# Nanobody mutations at the interface with a DUF4367 protein

The target was a DUF4367 domain-containing protein from Domibacillus.

Target sequence: MKEGFLAFGFFIILGLLSGCNQQTIEEIDTAQFKQFMEDEESGFVALTYYTDQEAENMARVTKVLKDNKQFTKHFSYVKQNTENDRHFLYNNSIEQNTETLAYYKKGILWEEFNFPREWDSEEMMKLHKFVKKIKMQES

Starting nanobody, numbered sequentially along the chain: QVQLVETGGGLVQPGGSLRLSCTASGFTISFYYATWYRQAPGKQRELVAVIISDGSRSNYTDSVRGRFTISRDNTKNMVYLQMNSLKPEDTAVYYCNVRNTGSWGQGTQVTVSS

The predicted pose of the binder on its target:
């Protein structure tokens, strides 16, 4: 049985990421997130918490960001800490809510889009509108 | 129950000042950033100002930068918006929000007219 499908799926994913222009997403840890804010950078940050929703949420965000030629950093809270999420985020000056795509202006959280529990065409349209709104403000 | 109540709006002449207050109840705001939004009739709600949880940093939409100041008093569970040099285009209903909640209060009407 062939490992070909799994191997093809893996290679296809890698090829798509490479062919789609590397790094629509930059994975960051706590120290990098704090540095981003301290350096007063502007840009999108996706903050995920729930393990079972992370892959779908990031796939949906990536789709819309690619369509709009945008880039995001990704902070996966599950990968970073198992403590109470609000106290950990607060103690590290991370004001962003979990399960959101946010835009930062000069290191300060500006606007957030909450991930829906279920994605459908209406929720995708809301995400497109959010990203387009930010593009217009920053152009 | 979680509640945000905006007060301090009113009618002022161009060049005047108002101070808006947002009182939170049912939760403690000290862990969360806070925002002011405004919505004029027939327009989409727009973000005006944001302040981080400890009050040390803030940011503004360009049209109000230098005229408006967001602040907070975490011991009183309150957020403020000082609005100076008011212009007719500042006329709107102003809303506060904390934690990017999906719930909105009634807001407070600000009307700037000659």
């Amino acid at each position: 049985m062939k490992e070909g499908f799994l191997a093809f799926g893996f290679f296809i994913i890698l090829g798509l990421l490479s062919g789609c222009n590397q790094q629509t997403i930059e994975e960051i840890d706590t120290a990098q997130f704090k540095q981003f804010m301290e350096d007063e950078e502007s840009g999108f940050v996706a903050l995920t918490y729930y393990t079972d929703q992370e892959a779908e949420n990031m796939a949906r965000v990536t789709k819309v960001l690619k369509d709009n030629k945008q880039f995001t950093k990704h902070f996966s809270y599950v990968k970073q800490n198992t403590e109470n999420d609000r106290h950990f985020l607060y103690n590290n000056s991370i004001e962003q809510n979990t399960e959101t795509l946010a835009y930062y202006k000069k290191g300060i959280l500006w606007e957030e889009f909450n991930f829906p529990r279920e994605w459908d065409s209406e929720e995708m349209m809301k995400l497109h509108k959010f990203v387009k709104k930010i593009k217009m403000q920053e152009s | 129950q979680v509640q945000l109540v905006e007060t301090g709006g009113g009618l002022v002449q161009p060049g005047g000042s108002l101070r808006l207050s947002c009182t939170a109840s049912g939760f403690t705001i000290s862990f969360y950033y806070a925002t002011w939004y405004r919505q004029a009739p027939g327009k989409q709600r727009e973000l005006v100002a944001v302040i981080i949880s400890d009050g040390s940093r803030s940011n503004y939409t360009d049209s109000v930068r230098g005229r408006f100041t967001i602040s907070r008093d975490n011991t009183k569970n309150m957020v403020y918006l000082q609005m100076n040099s008011l212009k007719p285009e500042d006329t709107a209903v102003y809303y506060c929000n904390v934690r990017n909640t999906g719930s909105w209060g009634q807001g407070t009407q600000v009307t700037v007219s000659s």

None of these binders was made or assayed, so every structure and every effect on binding is a prediction.

## CDR3 and CDR1 near the target's E112

Round 1 introduced N100G in the binder's CDR3, and computed binding stayed about the same. The asparagine had only grazed the target's N97, E112 and N114, and glycine made no lasting contact. Other contacts shifted: binder Y33 lost its hydrogen bond to target E112, for example, while binder D62 gained a salt bridge with target K105. The asparagine side chain apparently contributed little. The starting design remained the incumbent, the best design so far and the parent of the next variant.

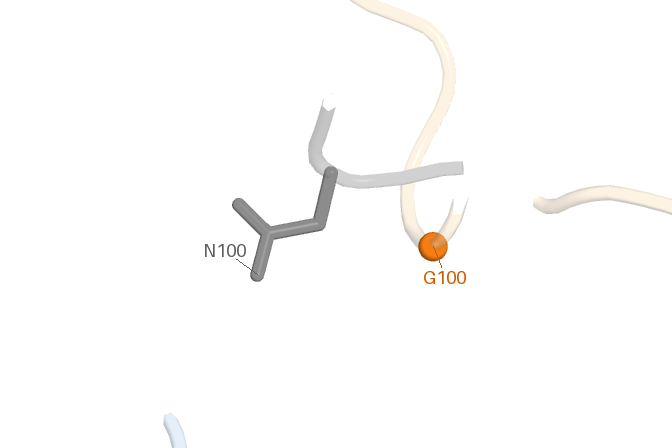
N100G, with the old binder laid onto the new pose and no target residue near enough to draw; close-ups show old side chains in gray, new ones in orange and target residues in blue. Only one of the repeated predictions is pictured each time, with dashes for its possible hydrogen bonds; the description keeps to bonds found in a majority of the models.

In round 2, the CDR1 mutation Y33R was predicted to bind more tightly. Tyrosine had packed against the target's E95, L109 and E112, hydrogen-bonding to E112 and, through its own backbone, to E95. Arginine kept the L109 contact and formed a hydrogen bond to the backbone of target W110. Binder V50, I52 and N59 also gained packing, although binder R99 lost a backbone hydrogen bond to target N97. Arginine probably suited this spot because its long stem can lie against a leucine while its tip donates hydrogen bonds to the edge of a strand. Y33R became the incumbent.

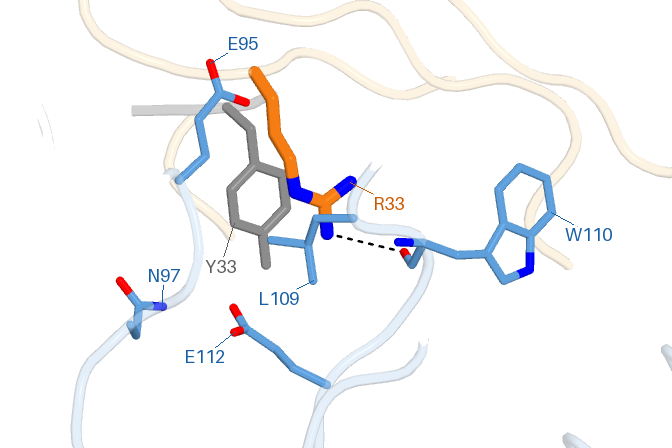
Y33R beside target residues E95, N97, L109, W110 and E112.

## CDR2 around the target's I108

Round 3 tested I52G in CDR2, and computed binding went down sharply. The isoleucine had rested against target I108, whereas the glycine variant could not be placed reliably on the target. Glycine removes the side chain and makes the backbone more flexible, and either effect could have been responsible. The incumbent kept I52.

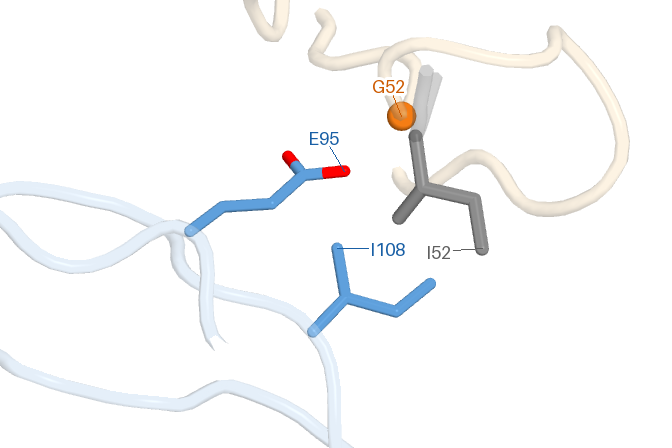
I52G with the target's E95 and I108.

R57T, also in CDR2, ranked far lower in round 4 and was discarded. The arginine had lain along target I108 and hydrogen-bonded to the backbone of target K106. With threonine, the prediction yielded no trustworthy binding arrangement. Threonine can donate a hydrogen bond, but it was probably too short to span the same distance.

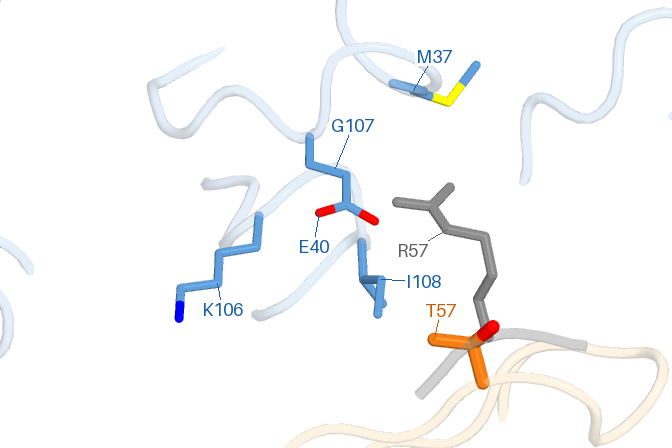
R57T near target residues M37, E40, K106, G107 and I108.

Round 5 put a larger residue at the same position, R57Y, which was predicted to bind much more weakly. Again the binder's placement was uncertain, so there were no new contacts to compare with arginine's hold on the target's K106 and I108. Size alone evidently did not suffice, perhaps because tyrosine lacks both the positive charge and the flexibility of arginine. R57 stayed.

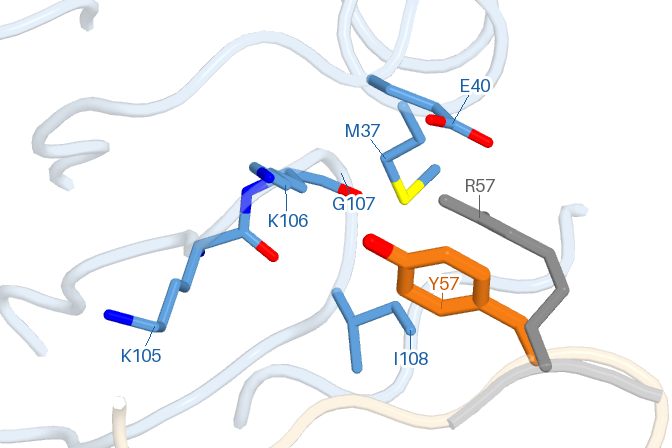
The R57Y variant laid onto the earlier design's pose, with target M37, E40, K105, K106, G107 and I108.

The neighboring CDR2 mutation S58A left computed binding essentially unchanged in round 6. Serine and alanine each just brushed target I108, which suggested that the hydroxyl did little for the interface. The mutation was not carried forward.

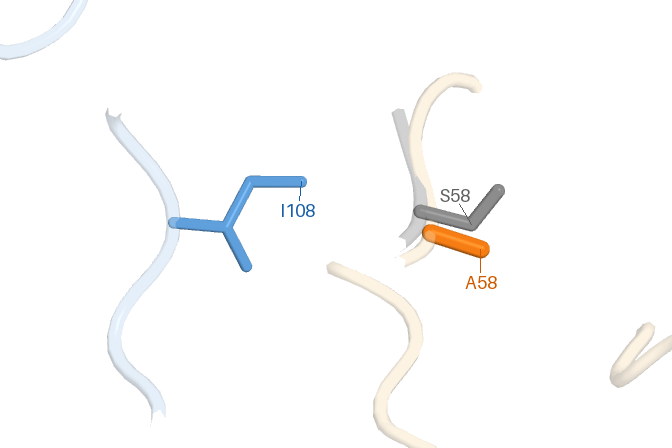
S58A next to the target's I108.

## Binder positions 33 and 99

In round 7, R33N in CDR1 came out far behind in the prediction. Arginine had packed against target L109 while bonding to the backbone of target W110, and without it the model found no dependable complex. Asparagine has a hydrogen-bonding amide, but its short stem probably could not cover the leucine and deliver that amide to the strand. The incumbent was unchanged.

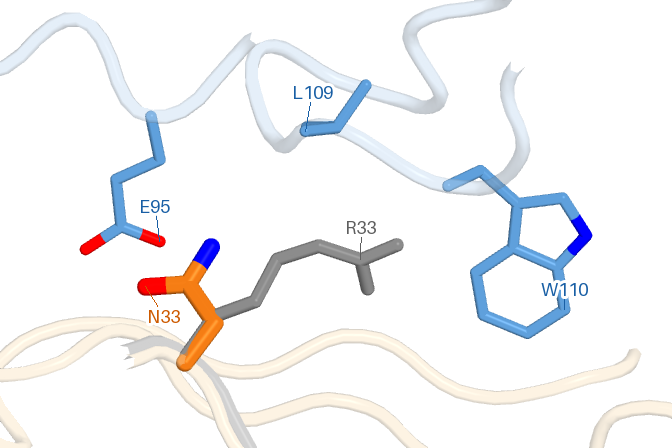
The R33N variant laid onto the earlier design's pose, with target E95, L109 and W110.

Round 8 made the same exchange in CDR3, R99N, and computed binding went up. The arginine had no persistent contact with the target in the incumbent, and the asparagine only skimmed target N97. These contacts did not explain the gain. R99N joined Y33R in the new incumbent.

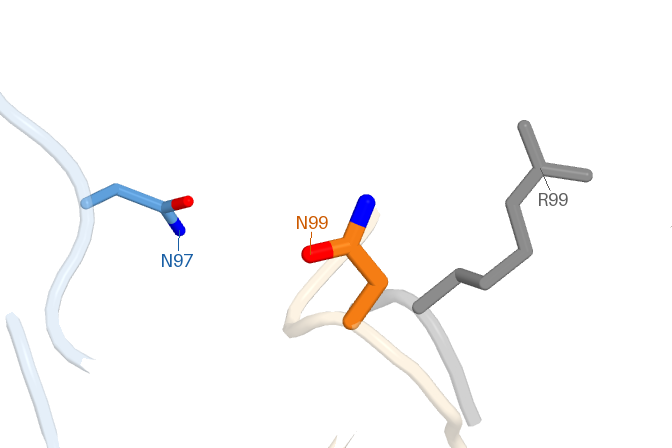
R99N and the target's N97.

R33P, in round 9, was predicted to destabilize the complex severely. In the current incumbent, the arginine packed against target L109 and hydrogen-bonded to the backbones of both L109 and target W110. The proline variant had no credible modelled position on the target. Proline cannot donate hydrogen bonds and it constrains the backbone, so it may have disturbed CDR1 as well as removing those interactions. It was dropped.

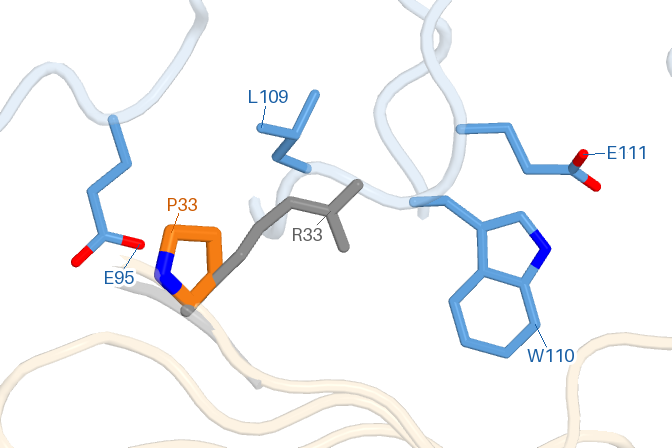
R33P with target residues E95, L109, W110 and E111.

Round 10 combined R33K with S58A, and the pair ranked far lower. Lysine still packed against target L109 but made neither of the bonds to the target backbone, while A58 grazed target I108 as serine had. The salt bridge from binder D62 to target K105 disappeared, as did the packing of binder N100 against target E112.

Because S58A alone had been neutral in an earlier incumbent, lysine was the likelier cause. Positive charge at position 33 seemed insufficient: arginine's broad guanidinium group can engage neighboring backbone carbonyls in a way that lysine's compact amino group cannot easily copy. Neither mutation was kept.

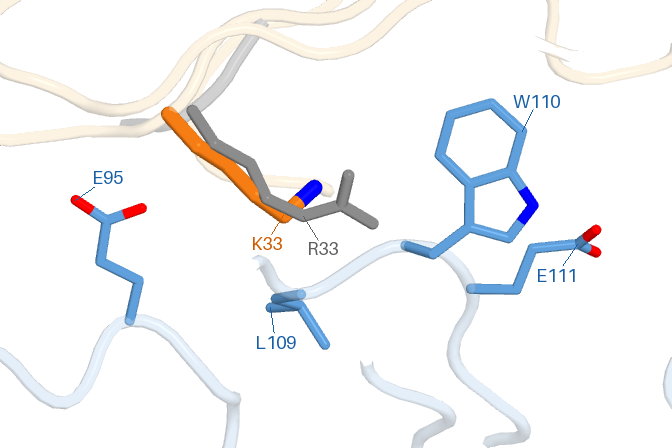
R33K beside the target's E95, L109, W110 and E111.

## CDR2 along the target's E95 and K105 to W110

Round 11 lengthened a CDR2 side chain with N59Q, which was predicted to stabilize the complex. Asparagine had hydrogen-bonded to the backbone of target K105 and packed against K105 and target W110. Glutamine gave up that bond but extended its packing to the target's K106 and I108. Elsewhere, binder R33 lost its bond to the target L109 backbone, and binder V50 lost contact with I108. The wider coverage allowed by an extra methylene group apparently outweighed these losses, and N59Q entered the incumbent.

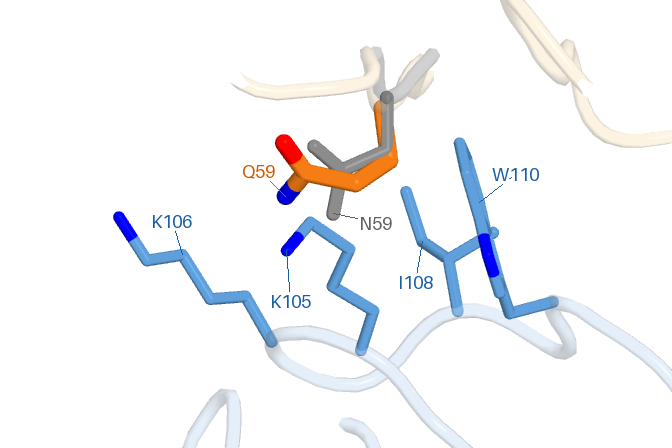
N59Q among target residues K105, K106, I108 and W110.

With R57K in round 12, the design ranked about level with the incumbent. By now the arginine hydrogen-bonded to the backbones of the target's M37 and K106, formed a salt bridge with target E40 and packed against target I108. Lysine retained only the packing. The tolerance suggested that a long, flexible, positive side chain mattered more here than any particular polar contact, in contrast to position 33. The incumbent kept its arginine.

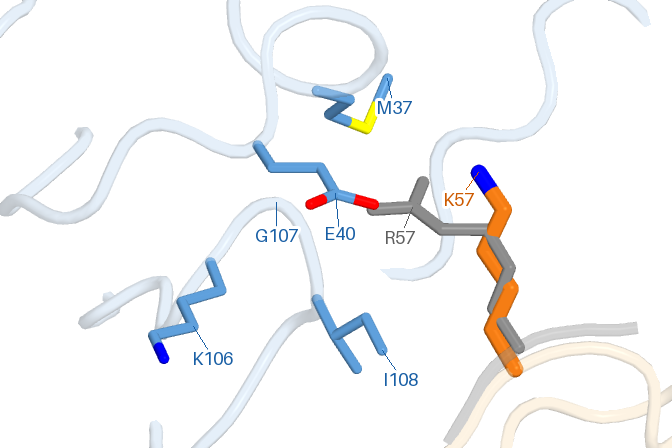
R57K with the target's M37, E40, K106, G107 and I108.

Round 13 paired I52T with S53A in CDR2, and the double mutant came out ahead in the prediction. Where isoleucine had packed against target I108, threonine packed against target E95. Alanine lost serine's side-chain hydrogen bond to E95 but kept the one made by the binder backbone. Binder R33 also regained its bond to the backbone of target L109.

Threonine is branched near the backbone like isoleucine, so it may have preserved support that glycine lacked while offering a more polar neighbor to the glutamate. Neither mutation was tested alone, so the credit belonged to the pair, and both were carried forward.

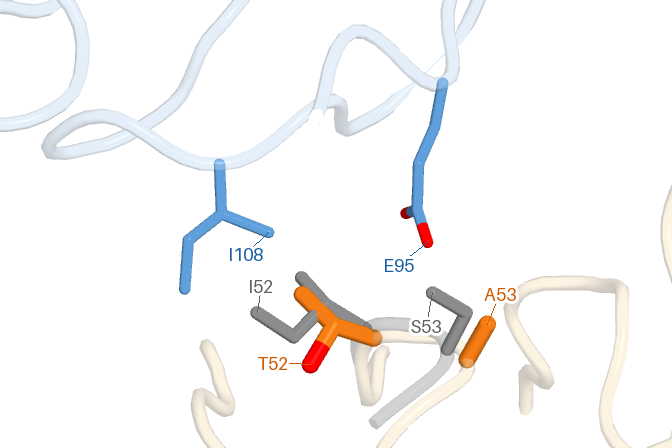
I52T and S53A near target residues E95 and I108.

In round 14, R57V was predicted to bind far more weakly. The incumbent's arginine reached the backbones of the target's M37, K106 and G107, as well as the side chains of target E40 and I108. The valine variant could not be positioned with any certainty. A short hydrophobic group might seem a natural partner for I108, but valine, like threonine and tyrosine, lacked the flexible, positively charged arm that arginine and lysine shared. It was set aside.

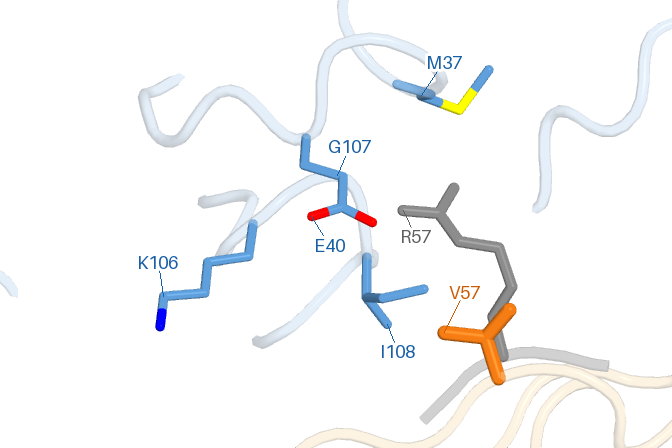
R57V beside target M37, E40, K106, G107 and I108.

Computed binding fell steeply with Q59D in round 15. Aspartate formed a salt bridge with target K105, but of glutamine's packing against the target's K105, K106, I108 and W110, only the W110 contact survived. Binder D62 lost its own salt bridge with K105. New hydrogen bonds, from the binder Y60 backbone to K105 and from binder N100 to target E112, did not compensate. The mutation appeared to sacrifice packing merely to move a salt bridge from one aspartate to another, and Q59 was retained.

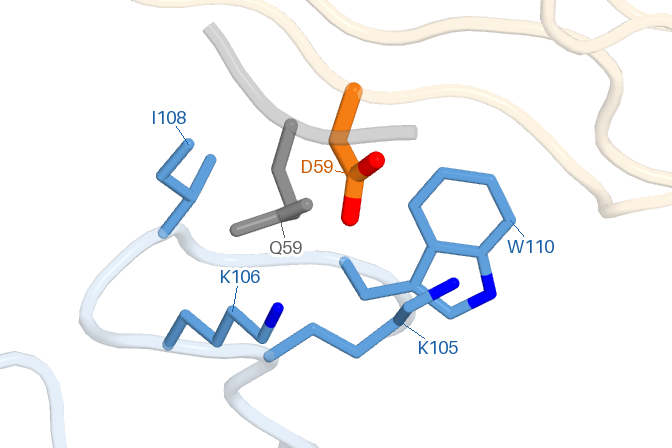
Q59D with target residues K105, K106, I108 and W110.

## CDR1 and CDR3 between the target's E95 and E112

Round 16 tried R33W in CDR1, which ranked much lower than the incumbent. Tryptophan preserved arginine's packing against the target's E95 and L109 and added contact with target E112, while binder N99 gained a hydrogen bond to target N97. However, the bonds to the backbones of target L109 and W110 were gone. As with lysine, packing without those bonds seemed a poor substitute, so R33 stayed.

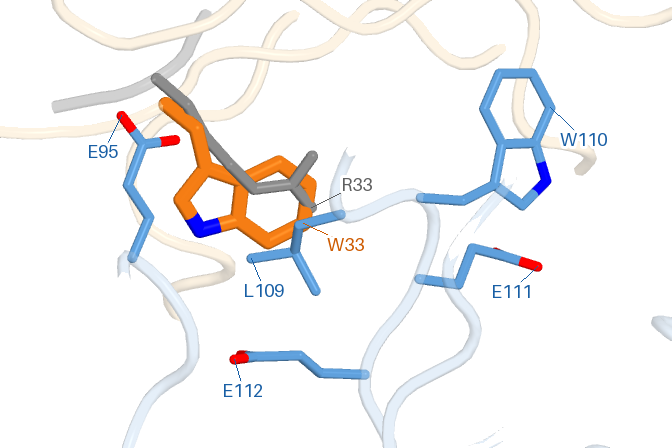
R33W among the target's E95, L109, W110, E111 and E112.

Round 17 restored the original CDR3 residue through N99R, with no appreciable change in computed binding. Neither side chain held a stable contact with the target. The advantage of asparagine in round 8 therefore did not reappear, and it may have depended on the rest of that earlier design. The incumbent kept N99.

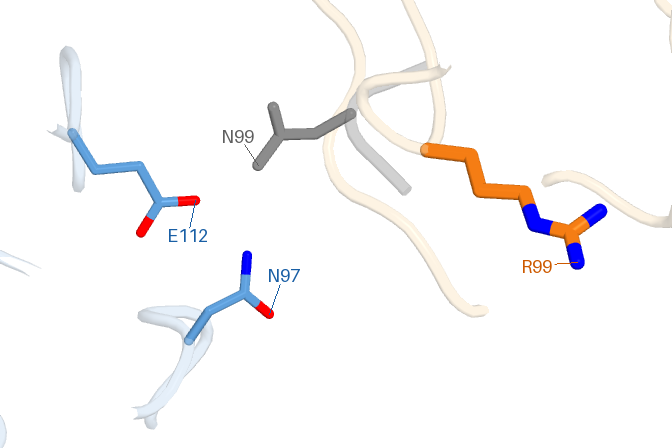
N99R with target N97 and E112.

N99D, in round 18, was predicted to bind about as tightly as the incumbent. Asparagine had no regular partner on the target, and aspartate brought a negative charge near the similarly charged target E112. Any repulsion was apparently too mild to matter. With positive, neutral and negative residues ranking alike, position 99 looked peripheral in this design, and the mutation was not adopted.

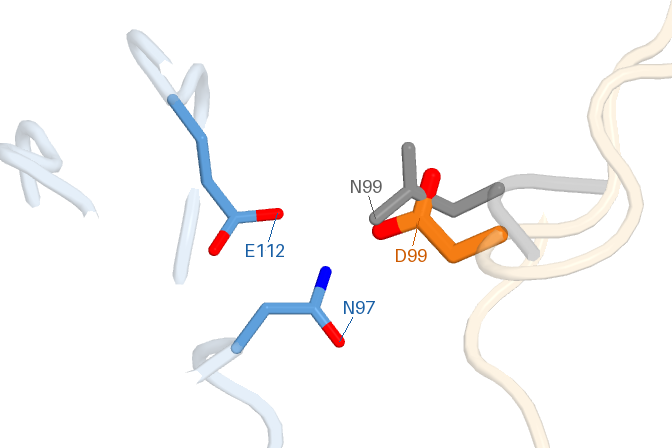
N99D near the target's N97 and E112.

## The whole interface

The best design was the incumbent established in round 13, carrying Y33R, I52T, S53A, N59Q and R99N. It was predicted to bind far more tightly than the starting nanobody, and its interface was modelled with confidence.

Final sequence: QVQLVETGGGLVQPGGSLRLSCTASGFTISFYRATWYRQAPGKQRELVAVITADGSRSQYTDSVRGRFTISRDNTKNMVYLQMNSLKPEDTAVYYCNVNNTGSWGQGTQVTVSS

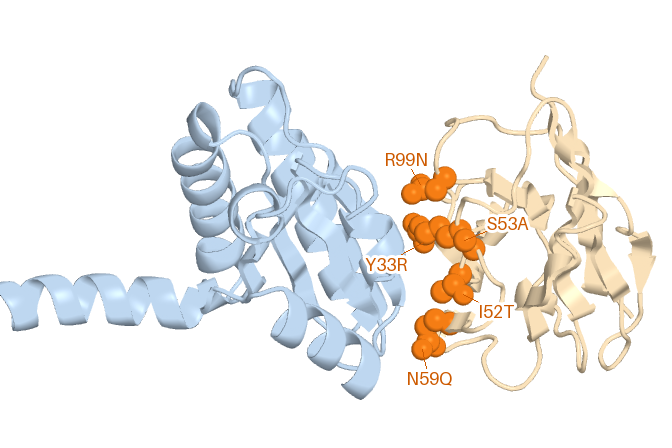
The whole final complex, with the target in pale blue, the binder in pale orange and the side chains that differ from the start as orange spheres.

The predictions favored a binder that covered the target's K105 to W110 stretch, with supporting contacts to target E95 and E40. Binder position 33 was best filled by arginine, which packed against target L109 and hydrogen-bonded to the backbones of target L109 and W110. Position 57 called for a long, flexible, positive side chain lying against target I108, either arginine or lysine. Position 59 did best with glutamine, which spread across the target's K105, K106, I108 and W110.

Binder T52 and A53 were favored as a pair beside target E95. Binder L47, V50 and T61 packed against target W110, and binder D62 paired with target K105, although none of these was varied. Positions 58, 99 and 100 offered little direct contact and tolerated the substitutions tried.

The predictions argued against glycine at binder position 52, short or aromatic residues at 57, aspartate at 59, and replacing R33, even with lysine. An added salt bridge or a bulkier side chain did not pay off in the model when it came at the cost of broad packing or hydrogen bonds to the target's backbone.